Mutating a minibinder against a bacterial PIN domain

The target is a bacterial PIN domain-containing protein. Its binding site spans helices and loops, where hydrophobic side chains lie among polar and charged ones.

Target sequence: MMKILLDTHIAIWSVLDSEKLSDKARAIILDTDNEIYYSAASVWEITIKHMAHPEIFLFSGAHLEKGCEENGFQSLPICNKHAAELETLVRPQNAPPHKDPFDRMLLAQAKSEGMKFLTHDTLIPYYNEPFVISV

The binder is a helical miniprotein of 85 residues, and its starting sequence is our first working design: DRRRLDRIGFGKIFVAVIEALLDDTPESRRFIREAERFLRALRTGSDDERRAARDRLRDAAVAAGLSEEDARAAPRLFERWRRSR

Predicted structure:
Amino acid sequence: MMKILLDTHIAIWSVLDSEKLSDKARAIILDTDNEIYYSAASVWEITIKHMAHPEIFLFSGAHLEKGCEENGFQSLPICNKHAAELETLVRPQNAPPHKDPFDRMLLAQAKSEGMKFLTHDTLIPYYNEPFVISV
Amino acid sequence: DRRRLDRIGFGKIFVAVIEALLDDTPESRRFIREAERFLRALRTGSDDERRAARDRLRDAAVAAGLSEEDARAAPRLFERWRRSR
């Protein structure tokens, strides 16, 4: 049994049953031996984007939350230890810049909780963390 | 809210818009900008302004990575979303 934290893209693609969701990601999410989590950080990111673009971004943080719950994904709140874990995330000197605070929080949460982190982001693998699963 | 999303026919284009907003690339920012300009042209623009805005939105969608088919459909989808509000 693995505990799997979804990045924001994967969570959305799962909720919307999008073709963007790779076969690898779909197999991991549908495996009944896995516990699938979504983070408050993802709900926060979507809420901000929805508020900034109300006429074109019709998908709200509440939609993400409800869709995740309907898919049986468990919520993961943000705790102090998750924020403190950010200091342990190290990139090689030659890695491209990574400034996304939501993606960094998600990675820190997964590390702190001993979860695998399912991601499509091409910059996350540069952290060289063994729990990252690129999909 | 789910029923509202179902009624407006979300799908590949809906996901592509969400993805563009999350990616924060120059092409994605342009796509979002042109989508908002198109919606404004629908409210207050002349037929010429609407046509020009539609063309710019389609071009921006292709530059942001949408297929030609999805890019051609995007203006109509945004128009449907505006009316459903």

Every structure and binding verdict here is computed rather than measured. Each candidate is made from the working design, the best so far, and compared with it.

1. What would you expect if L22K and I32M were applied together? Expect weaker binding. The binder's Leu22, in helix 1, rests against the target's Thr8, His9 and Glu45, while Ile32, in helix 2, meets His53 and Ile56. The candidate yields no reliable pose. Putting a charge in leucine's place may be costly, but we cannot separate the mutations, and neither is kept.

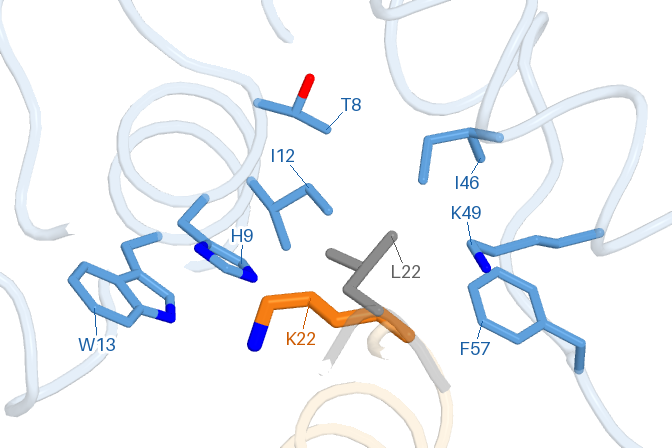
L22K near the target's Thr8, His9 and Lys49, with the old side chain gray, the new one orange and target residues blue. These views use one predicted model apiece and draw its polar contacts as dashes; the text follows the consensus of the predictions, so the two can differ.

2. Is F10M expected to increase affinity? No; little change is expected. Neither phenylalanine nor methionine in this binder loop holds a lasting contact with the target, which may explain the indifference. Phe10 stays.

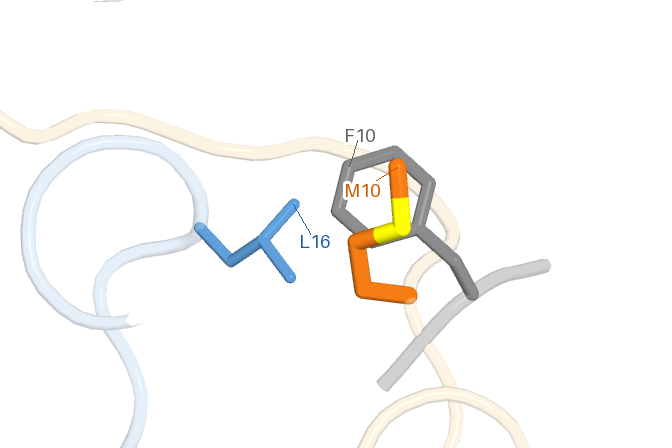
F10M beside the target's Leu16.

3. Is the predicted effect of I18F with R85H positive, negative or null? Negative. The binder's Ile18, in helix 1, nestles among the target's Ile12, Phe57 and Phe59, and its terminal Arg85 hydrogen-bonds to the backbone of Pro54. The mutant cannot be placed with confidence. A phenyl ring might crowd that hydrophobic patch, though the histidine could also be responsible. Both are dropped.

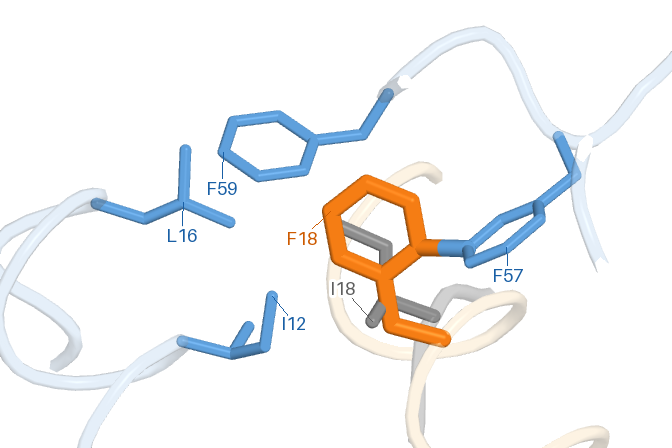
I18F with the target's Ile12, Leu16, Phe57 and Phe59.

4. Does E19A compromise recognition of the target? No, predicted recognition is about the same. Glu19, in the binder's helix 1, forms a salt bridge with the target's Lys20. Alanine gives that up and touches Trp13, as the binder's Val15 and Ile18 now do, while helix 2 loses some contact with Ile56. The salt bridge looks dispensable, but without a gain we keep Glu19.

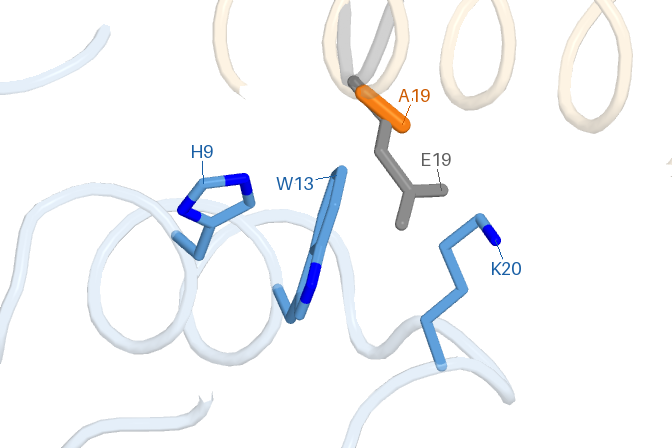
E19A near the target's His9, Trp13 and Lys20.

5. Does the binder bind better with L21F? No, about the same in the model. Leu21, in helix 1, lies against the target's His53 and Phe57 and makes a backbone hydrogen bond to Lys49. Phenylalanine loses the bond but touches all of these and Ile56. Meanwhile the binder's Ile32 leaves His53 and Leu39 leaves Ile56, so gains and losses may cancel. Leu21 remains.

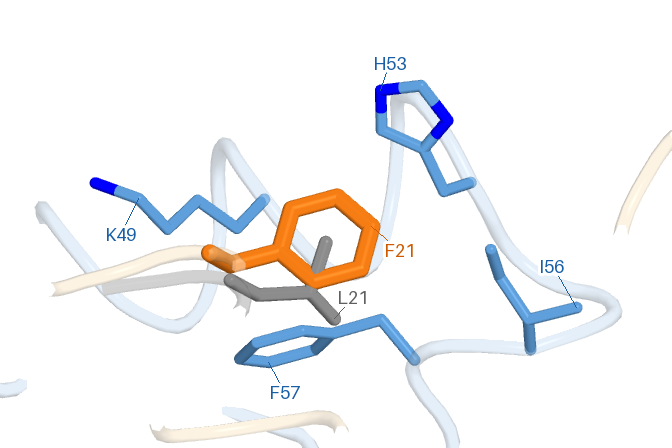
L21F among the target's Lys49, His53, Ile56 and Phe57.

6. What happens to affinity when V15L is introduced? Predicted affinity holds steady. Val15, in the binder's helix 1, leans on the target's Lys20, whereas leucine only grazes Leu16 and Ser18. The longer side chain apparently finds nothing useful to fill, and is not adopted.

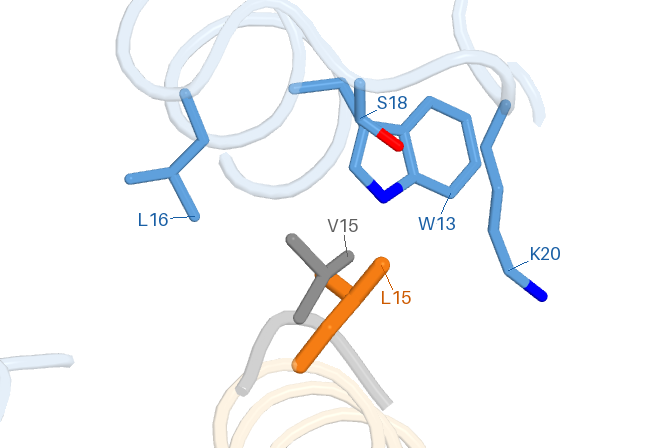
V15L near the target's Leu16, Ser18 and Lys20.

7. What would you expect from K12A together with L39Q? Expect roughly unchanged binding. Lys12, in the binder's helix 1, only brushes the target's Glu19, and alanine makes no lasting contact. In helix 2, Leu39 touches the target's Glu55 and Ile56; glutamine lets go of Ile56 but hydrogen-bonds to the backbone of Glu55, plausibly an even trade. The working design stands.

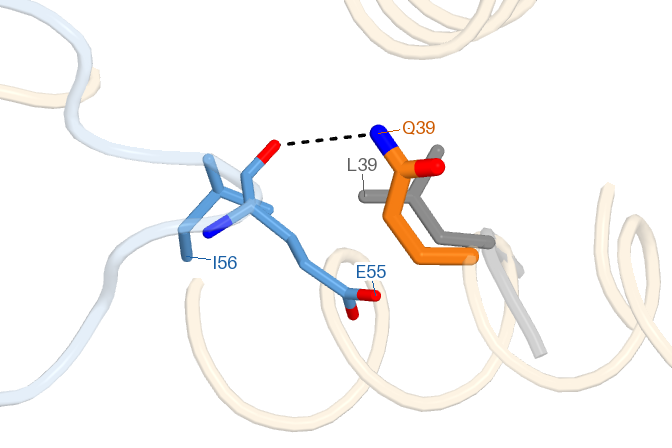
L39Q beside the target's Glu55 and Ile56.

8. Is L22S expected to increase affinity? No; a decrease is expected. Serine hydrogen-bonds to the target's Lys49 but abandons leucine's contacts with Thr8, His9 and Glu45, and the binder's Leu21 loses its own bond to Lys49. A small polar group seems a poor substitute for leucine's nonpolar bulk, so Leu22 stays.

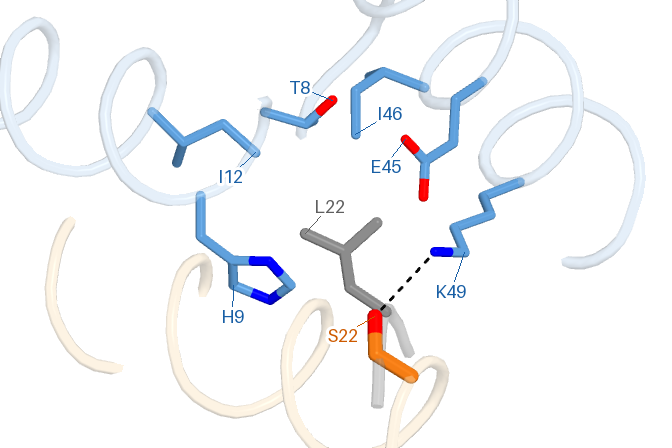
L22S with the target's Thr8, His9, Glu45 and Lys49.

9. Is the predicted effect of L22N positive, negative or null? Negative. Asparagine is near leucine's size, yet no dependable pose emerges to replace the contacts with the target's Thr8, His9 and Glu45. Alongside serine, this suggests that the position needs hydrophobic character as well as volume. We discard it.

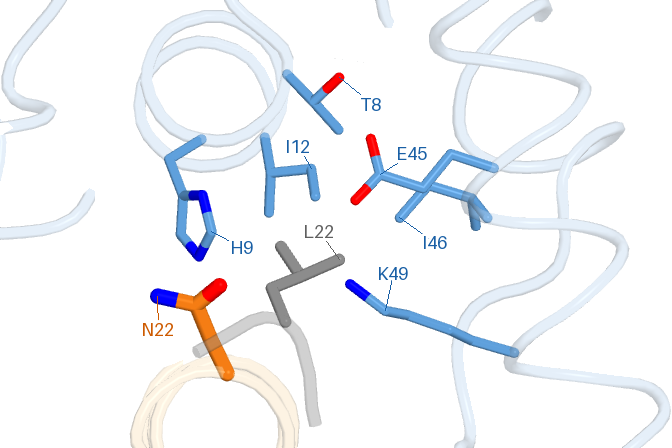
L22N near the target's Thr8, His9 and Glu45.

10. Do L21I and R85K compromise recognition? No, modelled recognition is essentially unaffected. Isoleucine still meets the target's Lys49, His53 and Phe57, though without the backbone hydrogen bond, and lysine loses arginine's bond to Pro54. Neither bond appears essential, and position 21 seems to accept various hydrophobic shapes. Neither mutation is carried forward.

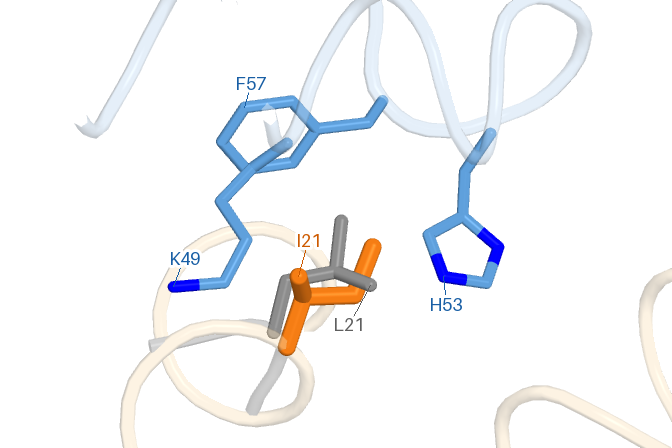
L21I with the target's Lys49, His53 and Phe57.

11. Does the binder bind better with I18L? No, about the same is predicted. Leucine retains the target's Ile12 and Phe57 but loses Phe59, and the binder's Phe14 shifts from Leu58 to Phe57. The patch seems to tolerate an aliphatic side chain of equal size. Ile18 remains.

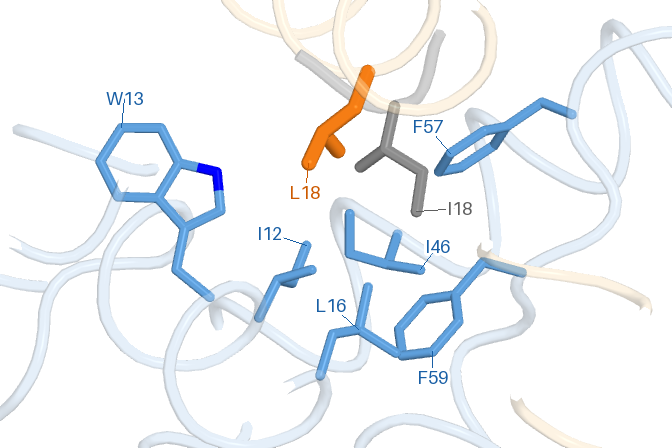
I18L among the target's Ile12, Phe57 and Phe59.

12. What happens to affinity when D6S is introduced? Predicted affinity rises sharply. Asp6, in the binder's N-terminal loop, has no stable partner, but Ser6 makes a backbone hydrogen bond to the target's Asn71. The pose shifts, bringing the binder's Leu5 against Ser14, Asp17 and Leu30, while Phe14 and Ile18 give up some hydrophobic contacts. Removing a negative charge near the target's Glu70 may let the loop settle. This becomes the working design.

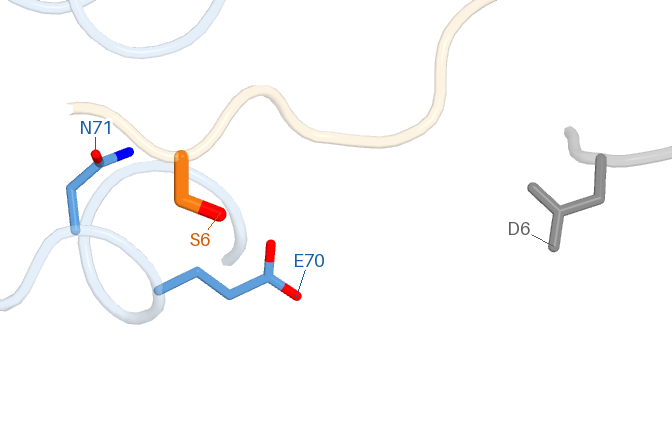
D6S near the target's Glu70 and Asn71, with the old binder overlaid on the new pose.

13. What would you expect if V15E were applied next? Expect much weaker binding. In the shifted pose, the binder's Val15 sits against the target's Leu16. Glutamate instead hydrogen-bonds to Ser18, which the binder's Glu19 releases, and the N-terminal loop loses contacts with Gly67 and His63. A charge probably suits this spot beside Leu16 poorly. Val15 stays.

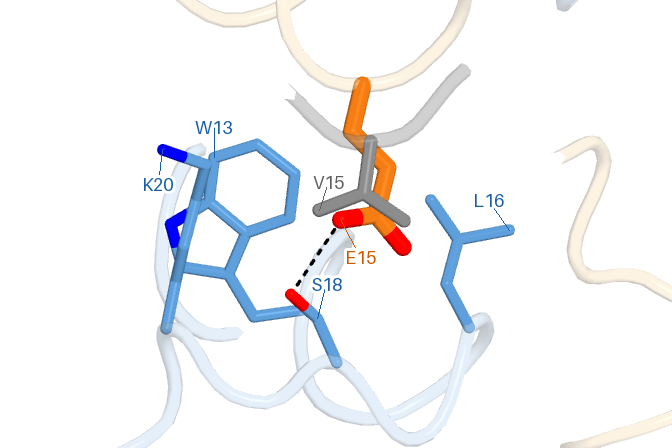
V15E near the target's Leu16 and Ser18, with the old binder overlaid on the new pose.

14. Are R7N and E19I together expected to increase affinity? Yes, a large increase is expected. Like arginine, Asn7 in the binder's loop touches the target's Leu16, but it adds a hydrogen bond to that residue's backbone. Ile19 exchanges glutamate's hydrogen bonds to Ser18 and Lys20 for nonpolar contact with Lys20. Elsewhere, the binder's Ile8 gains Lys66 and Glu70, and Phe14 regains Phe59. A better anchored loop and closer packing could both contribute, so the credit goes to the pair, and both join the working design.

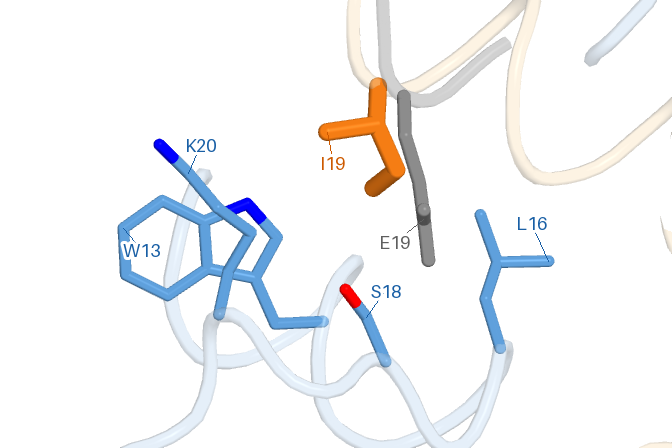
E19I near the target's Leu16, Ser18 and Lys20.

15. Is the predicted effect of F10L positive, negative or null? Negative. The binder's Phe10 now bridges the target's Leu16, Phe59 and His63, whereas leucine reaches only Phe59. Nearby, Ile8 also slips off Lys66 and Glu70. Methionine made little difference when this position was free of the target, but the ring seems to matter once the loop is docked. We keep Phe10.

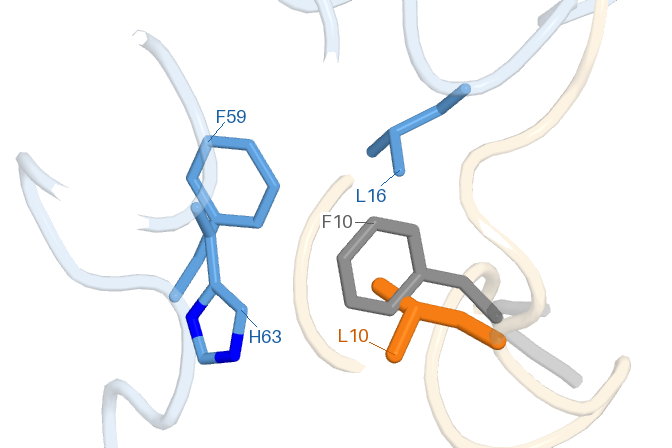
F10L with the target's Leu16, Phe59 and His63.

16. Does R4Y compromise recognition? Yes, predicted recognition suffers badly. Arg4, in the binder's N-terminal loop, merely skims the target's Leu30, and tyrosine skims Leu30 and Asn71. The binder's Arg3 gains contacts, while Ile8 loses Lys66 and Trp81 loses His63. These changes do not readily explain so large a drop. Arg4 stays.

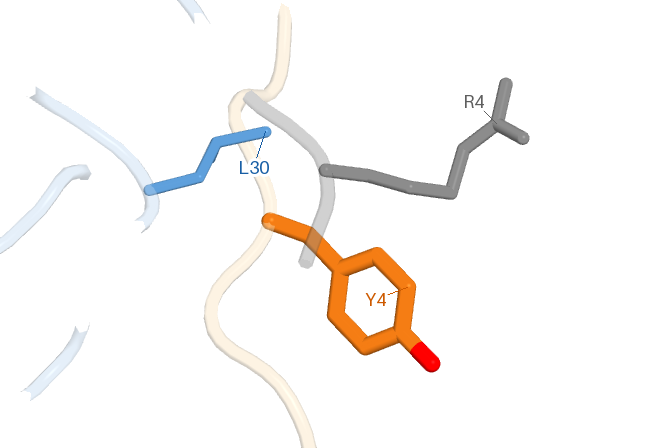
R4Y beside the target's Leu30.

17. Does the binder bind better with L22D and E36S? No, far worse in the model. Leu22 now lies against the target's His9 and Ile12. Aspartate hydrogen-bonds to His9 and forms a salt bridge with Lys49, but loses Ile12. In helix 2, Glu36 hydrogen-bonds to the target's His53 and rests on Ile56, whereas serine hardly reaches Glu55 and Ile56. The result fits the other polar substitutions at position 22, though E36S may share the blame. Neither is kept.

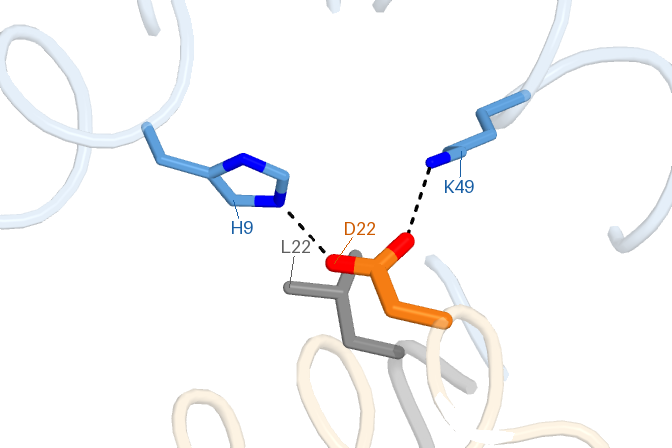
L22D with the target's His9 and Lys49, with the old binder overlaid on the new pose.

The best design overall is candidate 14, carrying D6S, R7N and E19I. Its interface is modelled with confidence, and it is predicted to bind far better than the start.

Final sequence: DRRRLSNIGFGKIFVAVIIALLDDTPESRRFIREAERFLRALRTGSDDERRAARDRLRDAAVAAGLSEEDARAAPRLFERWRRSR

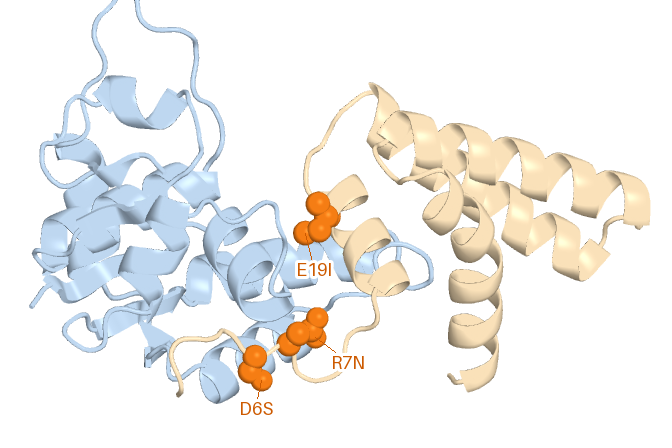
The final complex, with the target pale blue, the binder pale orange and side chains that differ from the start as orange spheres.

So what does this target want? The predictions favor a hydrophobic face on binder helix 1: Phe14, Val15, Ile18 and Leu21 cover the target's Leu16 and its loop from Ile56 to Phe59, and Leu22 meets His9 and Ile12. Helices 2 and 4 flank that target loop, with Glu36 bonding to His53 and Arg82 to Glu55, though neither bond is tested alone.

They also favor a docked N-terminal loop, with small, neutral serine at position 6, hydrophobic Leu5 and Ile8, an aromatic ring at 10, and Asn7 paired with Ile19 in helix 1. In the starting pose, leucine at 15 or 18 and other hydrophobic residues at 21 are tolerated without gain. The predictions argue against polar or charged residues at 22, glutamate at 15, aspartate at 6, leucine at 10 and tyrosine at 4. At positions 15 and 22, a new hydrogen bond does not appear to repay the hydrophobic contact it replaces.